# Editing a minibinder against a *Sandaracinus amylolyticus* protein

The target was the bacterial spore germination immunoglobulin-like domain-containing protein from *Sandaracinus amylolyticus*.

Target sequence: MRGRTLLIAITCALTAAACGTTPTEMHAEGTQRVPAAKAEIDVEMEGTHRDVDVQVSDLPEPQSLGEDFSRYGVWMIPSGGAPQFVGFLRYQSDIEYGELETRAPLDPVEIVVTAERGEIGTEPSDVVVLRRRID

Starting minibinder: QSSLDNLTSRERRVLALMVKRINKLKSPSDFSFSDFEFGRKHQRAADKFLHLSPEELIALNERQLAKEAAAQ

Structure prediction before any mutation:
């Protein structure tokens, strides 16, 4: 009967956490290959993982970086680990904008955006658009 | 009033993208909020602007650019 006090405390904590859980906004600039590109990477803690929203603006068409490029890929590279492909940006060429909502582990990773040929291999291409570590 | 005086960073970015789309259209009347393939958080931010015409969106974006230029 009197054990319900913990539920009230949990509810209050969730309310306070909601007020303090604004996503962390991180920024990245384009590499020399893509100097105009700008990224905002929003990271939100979700208990066992992080929700990551990769947003890249002023992003030229992939073909401008090489005739064989058709899409932008997003990779996560853990420290000392192999790159893991997490998806393609949903790219809208008329507004030069690409976005991907994905998940990341709680461990530090580097997010790398690359121009990619039609088939995804096991490694990112050498045409890096931007990179940003999320700790 | 409106909370349009203080936009979050996401709202500001969504506004800029909407105006970019409007400026690419042959006619502003061709603009549709449903043409964007935004993620859920961007779509929720876009909801703030649903009551605005394309012309009002452009004007709002111009006010934001002016604020940013003044802030250096």
């Amino acid at each position: 009967m009197r054990g319900r006090t913990l539920l009230i405390a949990i509810t209050c904590a969730l309310t306070a956490a909601a007020c303090g859980t604004t996503p962390t906004e991180m920024h990245a600039e384009g590499t020399q290959r893509v100097p105009a590109a700008k990224a905002e990477i929003d990271v939100e803690m979700e208990g066992t993982h992080r929700d990551v929203d990769v947003q890249v603006s002023d992003l030229p068409e992939p073909q401008s970086l090489g005739e064989d490029f058709s899409r932008y890929g997003v990779w996560m590279i853990p420290s000392g680990g192999a790159p893991q492909f997490v998806g393609f940006l949903r790219y809208q060429s008329d507004i030069e904008y690409g976005e991907l909502e994905t998940r990341a582990p709680l461990d530090p990773v580097e997010i790398v955006v690359t121009a990619e040929r039609g088939e995804i291999g096991t490694e990112p291409s050498d045409v890096v658009v931007l990179r940003r570590r999320i700790d | 009033q409106s909370s349009l005086d203080n936009l979050t960073s996401r709202e500001r970015r969504v506004l800029a993208l909407m105006v970019k789309r409007i400026n690419k259209l042959k006619s502003p009347s061709d603009f549709s909020f449903s043409d964007f393939e935004f993620g859920r958080k961007h779509q929720r931010a876009a909801d703030k602007f649903l009551h605005l015409s394309p012309e009002e969106l452009i004007a709002l974006n111009e006010r934001q650019l002016a604020k940013e230029a003044a802030a250096q």

All structures and binding outcomes here were predicted from modeled interfaces rather than measured.

## Candidate 1: G39->R

G39->R yielded a binder predicted to grip the target less firmly than the starting design, which remained the current lead. The binder's loop residue G39 had made a backbone hydrogen bond to target E99. With arginine, the complex could not be modeled reliably, so the new contacts were unknown. The loop may have needed glycine's small size or flexibility.

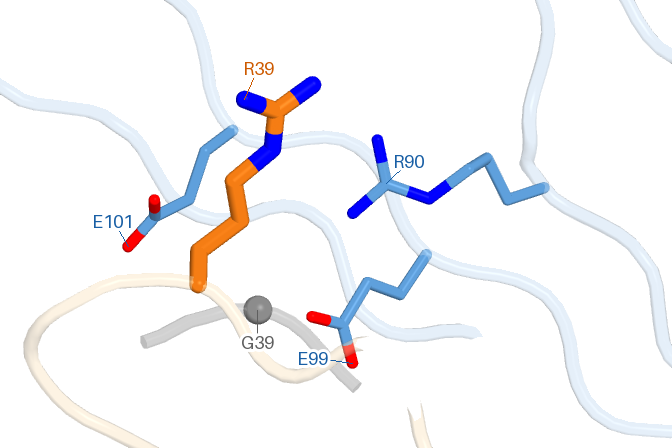
G39->R beside target R90, E99 and E101, with the old residue in gray, the new in orange and the target's in blue. Here and below, any dashes link polar atoms that lie close in one sampled model; the text counts only contacts that most of the models share.

## Candidate 2: K20->Y

With K20->Y, affinity was expected to fall sharply, and the edit was dropped. From the binder's first helix, K20 had formed a salt bridge with target D58 and rested against target I95. The variant had no trustworthy placement, but neutral tyrosine presumably could not replace the charge pairing.

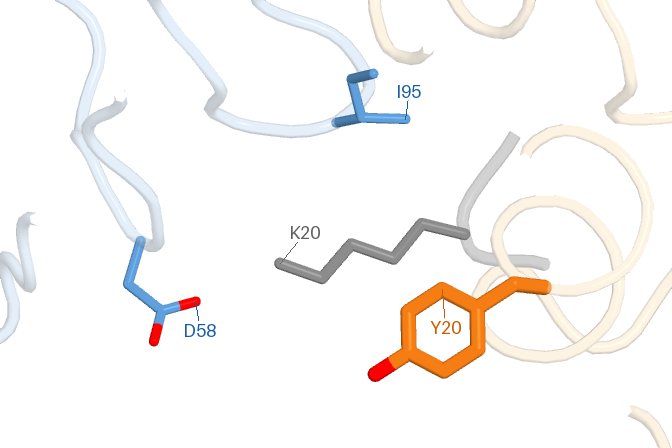
K20->Y, laid onto the earlier design's pose, with target D58 and I95.

## Candidate 3: R21->Q

The R21->Q variant looked, in prediction, like a worse binder than the current lead. Also in the first helix, R21 had hydrogen-bonded to target Q92, formed a salt bridge with D94 and leaned on I95. The variant's position on the target was uncertain, though the shorter, uncharged glutamine probably could not fill all those roles.

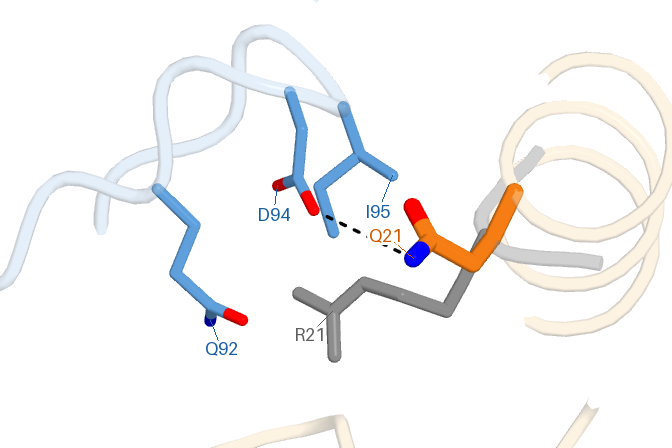
R21->Q with target Q92, D94 and I95.

## Candidate 4: E37->I

E37->I gave a firmer predicted grip, and this design became the current lead. In the binder's loop, E37 had only grazed target R90 and Q92. Isoleucine packed against both and added a backbone hydrogen bond to Q92. Arginine and glutamine have hydrocarbon stems beneath their polar tips, which may have suited a nonpolar neighbor.

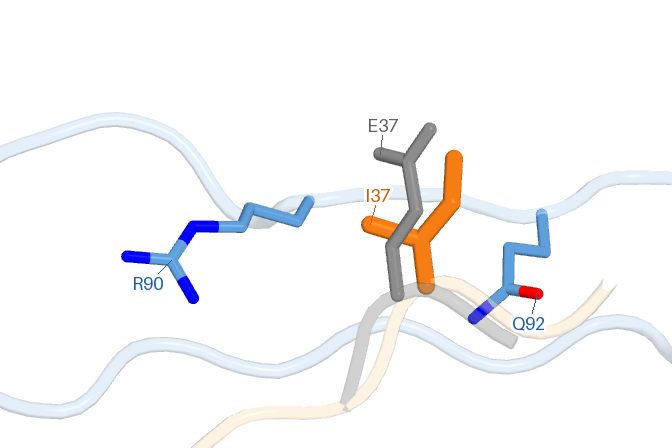
E37->I with target R90 and Q92.

## Candidate 5: D35->S

With D35->S, affinity was predicted to rise, so the edit was carried forward alongside I37. Both aspartate and serine at this loop position merely brushed target Q92, leaving the gain unexplained by contacts. Removing a negative charge near an acidic target surface may have helped.

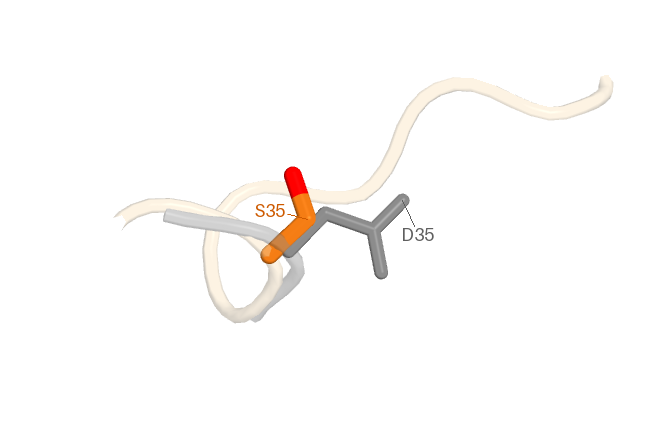
D35->S, with no target residue close enough to draw.

## Candidate 6: I37->N

The I37->N variant was modeled as a weaker binder than the current lead, so isoleucine stayed. Asparagine made a backbone hydrogen bond to target R90 but gave up the one to Q92, along with the packing against both. This supported the idea that nonpolar contact mattered here.

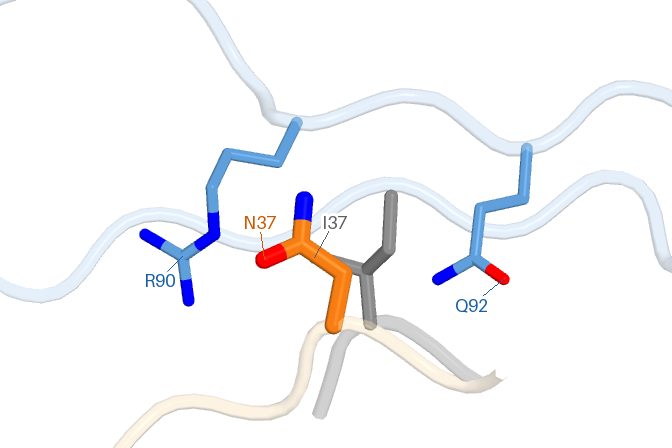
I37->N with target R90 and Q92.

## Candidate 7: R21->H

R21->H produced a binder predicted to hold far less firmly than the current lead. Histidine still lay against target I95 but lost the hydrogen bond to Q92 and the salt bridge with D94. Binder L17 and K20 also stopped packing against target I95, as did binder I37 against target R90. Together with the glutamine result, this suggested a need for arginine's reach and charge.

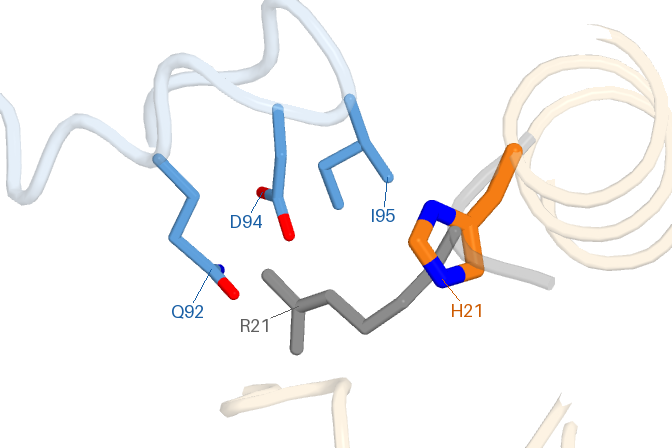
R21->H with target Q92, D94 and I95.

## Candidate 8: F36->H

After F36->H, expected affinity dropped far below that of the current lead. The binder's loop residue F36 had packed against target I95, whereas histidine only skimmed Q92. Binder H42 also lost its hydrogen bond to target Y97. A smaller, more polar ring was probably a poor partner for isoleucine.

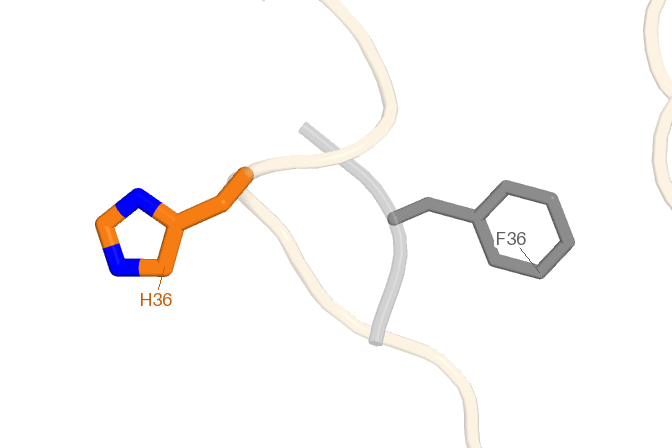
F36->H, with the old binder laid onto the new pose and no target residue near enough to draw.

## Candidate 9: F36->V

The F36->V variant looked worse than the current lead in predicted binding, and phenylalanine was retained. Valine made only glancing contact with target Q92 and I95. Binder R21 gained packing against target D94, but binder L17 and I37 lost theirs against target I95 and R90, respectively. Nonpolar character alone seemed insufficient without phenylalanine's size.

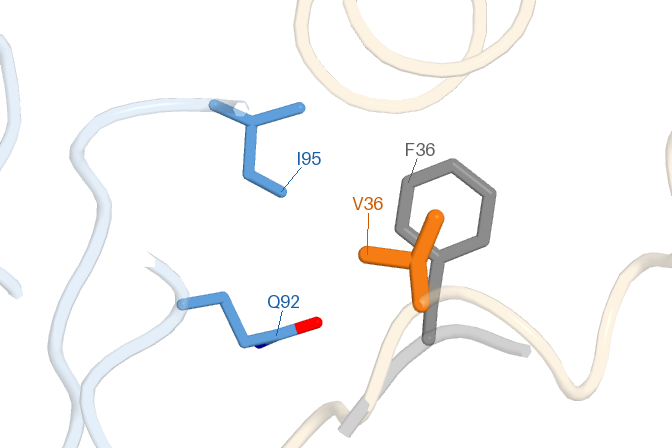
F36->V with target Q92 and I95.

## Candidate 10: H42->S

H42->S yielded a far firmer predicted grip, making this design the current lead. In the binder's second helix, H42 had hydrogen-bonded to and packed against target Q55 and Y97. Serine bonded to target E99 instead. Meanwhile, binder R13 settled against target Q55 and Y97, and binder S9 gained a hydrogen bond to target E40. The smaller residue may have made room for the first helix: a side chain with good contacts can still obstruct a better arrangement.

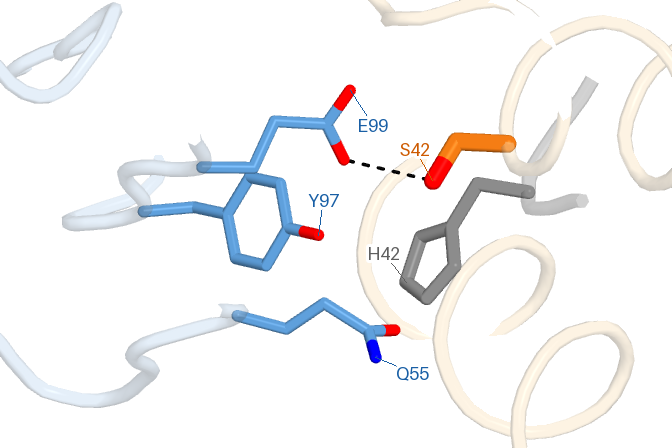
H42->S with target Q55, Y97 and E99.

## Candidate 11: S27->N

With S27->N, affinity was expected to stay about level, and the current lead was kept. Neither residue at this binder loop position touched the target consistently, which probably explained why exchanging polar side chains mattered little.

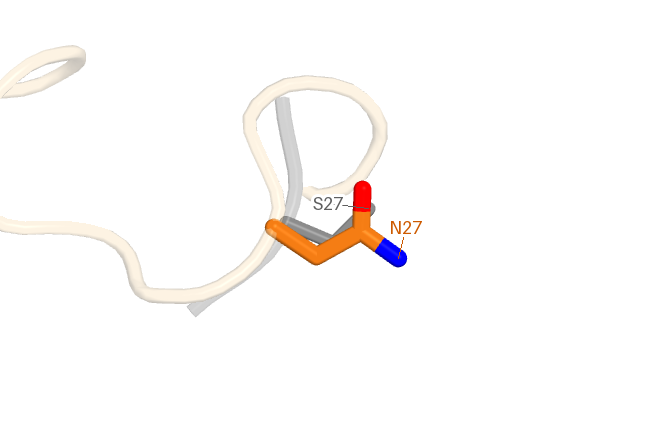
S27->N, with no target residue within drawing range.

## Candidate 12: K24->N

The K24->N variant was predicted to bind neither better nor worse than the current lead and was not adopted. In the first helix, K24 had hardly contacted target D94, while asparagine hydrogen-bonded to that residue's backbone. A new hydrogen bond often just replaces one to water, perhaps the case here.

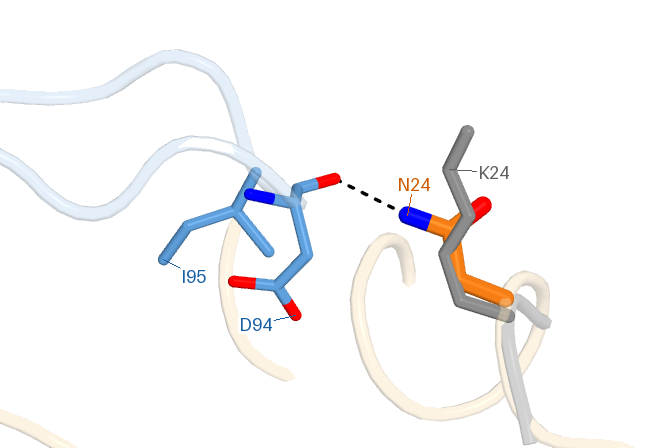
K24->N with target D94 and I95.

## Candidate 13: F38->I

F38->I gave a binder with a much weaker computed grip than the current lead. Both side chains packed against target Y97, but the binder's neighboring I37 lost its packing against target R90 and Q92. A new salt bridge from binder R10 to target E99 apparently did not compensate. The flat ring may have held the loop in a way that branched isoleucine could not.

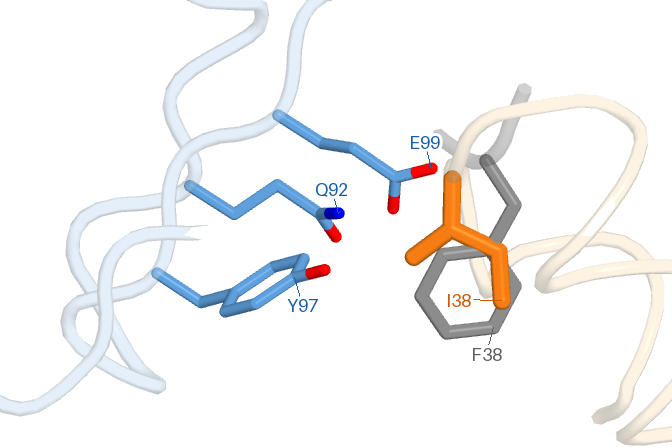
F38->I with target Q92, Y97 and E99.

## Candidate 14: R40->F

With R40->F, predicted affinity fell steeply, and the current lead stood. In the second helix, R40 had made a backbone hydrogen bond to target E101. The binder shifted, and F40 instead made one to target R90 while packing against Y97 and E99. Binder K20 gained a hydrogen bond to the backbone of target I95, but binder I37 lost its packing against target R90 and Q92 and its bond to Q92. The ring seemed to gain its contacts at the loop's expense.

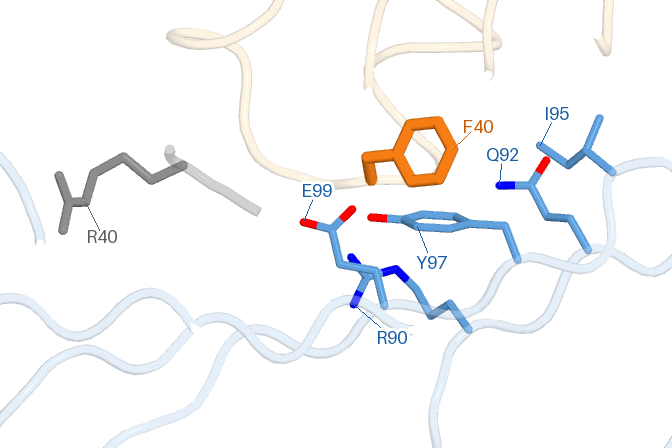
R40->F, with the old binder laid onto the new pose, beside target R90, Q92, I95, Y97 and E99.

## Candidate 15: R10->N

The R10->N variant looked about equal to the current lead in modeled binding and was not carried forward. In the first helix, R10 had formed salt bridges with target D42 and D53 and a hydrogen bond to Q55. Asparagine hydrogen-bonded to target D42 and Q55.

Elsewhere, binder S9 gained a hydrogen bond to target E25, binder R40 a salt bridge with target D51, and binder K41 packing against target D42. Binder R13 lost its packing against target E40, and binder K41 its backbone bond to target E101. These changes may have roughly canceled.

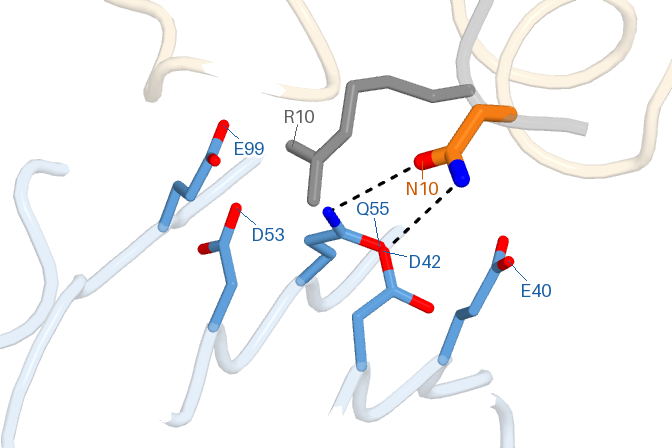
R10->N with target E40, D42, D53, Q55 and E99.

## Candidate 16: L17->Y

L17->Y yielded a binder predicted to grip far less firmly than the current lead. In the first helix, L17 had nestled against target I95 and Y97. Tyrosine kept both contacts and added target S57. However, binder S9 and R10 lost their hydrogen bonds to target E40 and Q55, respectively, and binder R13 lost its packing against Q55. The larger ring may have propped the helix away.

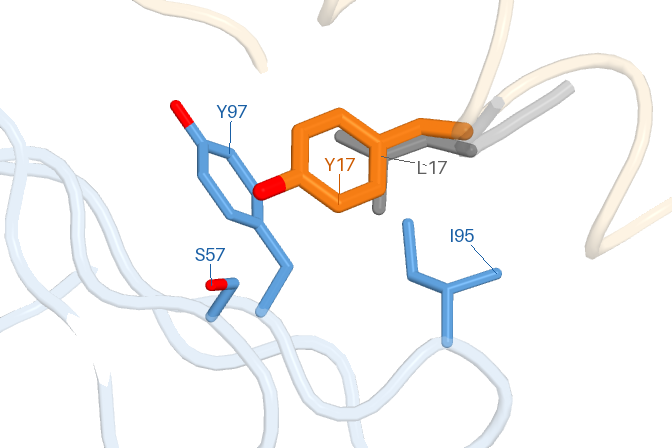
L17->Y with target S57, I95 and Y97.

## The final design

The best design combined D35->S, E37->I and H42->S. It was predicted to bind far better than the start, with a confidently modeled interface.

Final sequence: QSSLDNLTSRERRVLALMVKRINKLKSPSDFSFSSFIFGRKSQRAADKFLHLSPEELIALNERQLAKEAAAQ

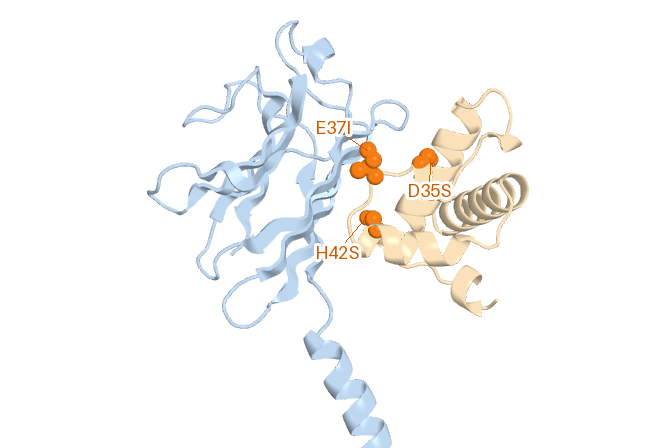
The final complex, with the target in pale blue, the binder in pale orange and side chains that differ from the start as orange spheres.

## What this target wanted from a binder

The predictions favored well-fitted nonpolar side chains around target I95 and Y97: leucine at binder position 17 and phenylalanines at 36 and 38. Beside them, they favored isoleucine at 37 against target R90 and Q92, and the long, positive K20 and R21 opposite target D58 and D94. Binder R13 paired with target E40 but was never edited, while the charge on binder R10 appeared replaceable.

Small residues were preferred at binder positions 35 and 42 (serine) and 39 (glycine), with G39, R40 and K41 making backbone hydrogen bonds along the target strand bearing E99 and E101. The predictions argued against aromatic rings at binder positions 17, 20 and 40, shorter substitutes for R21, polar residues at 37, and smaller replacements for F36 or F38.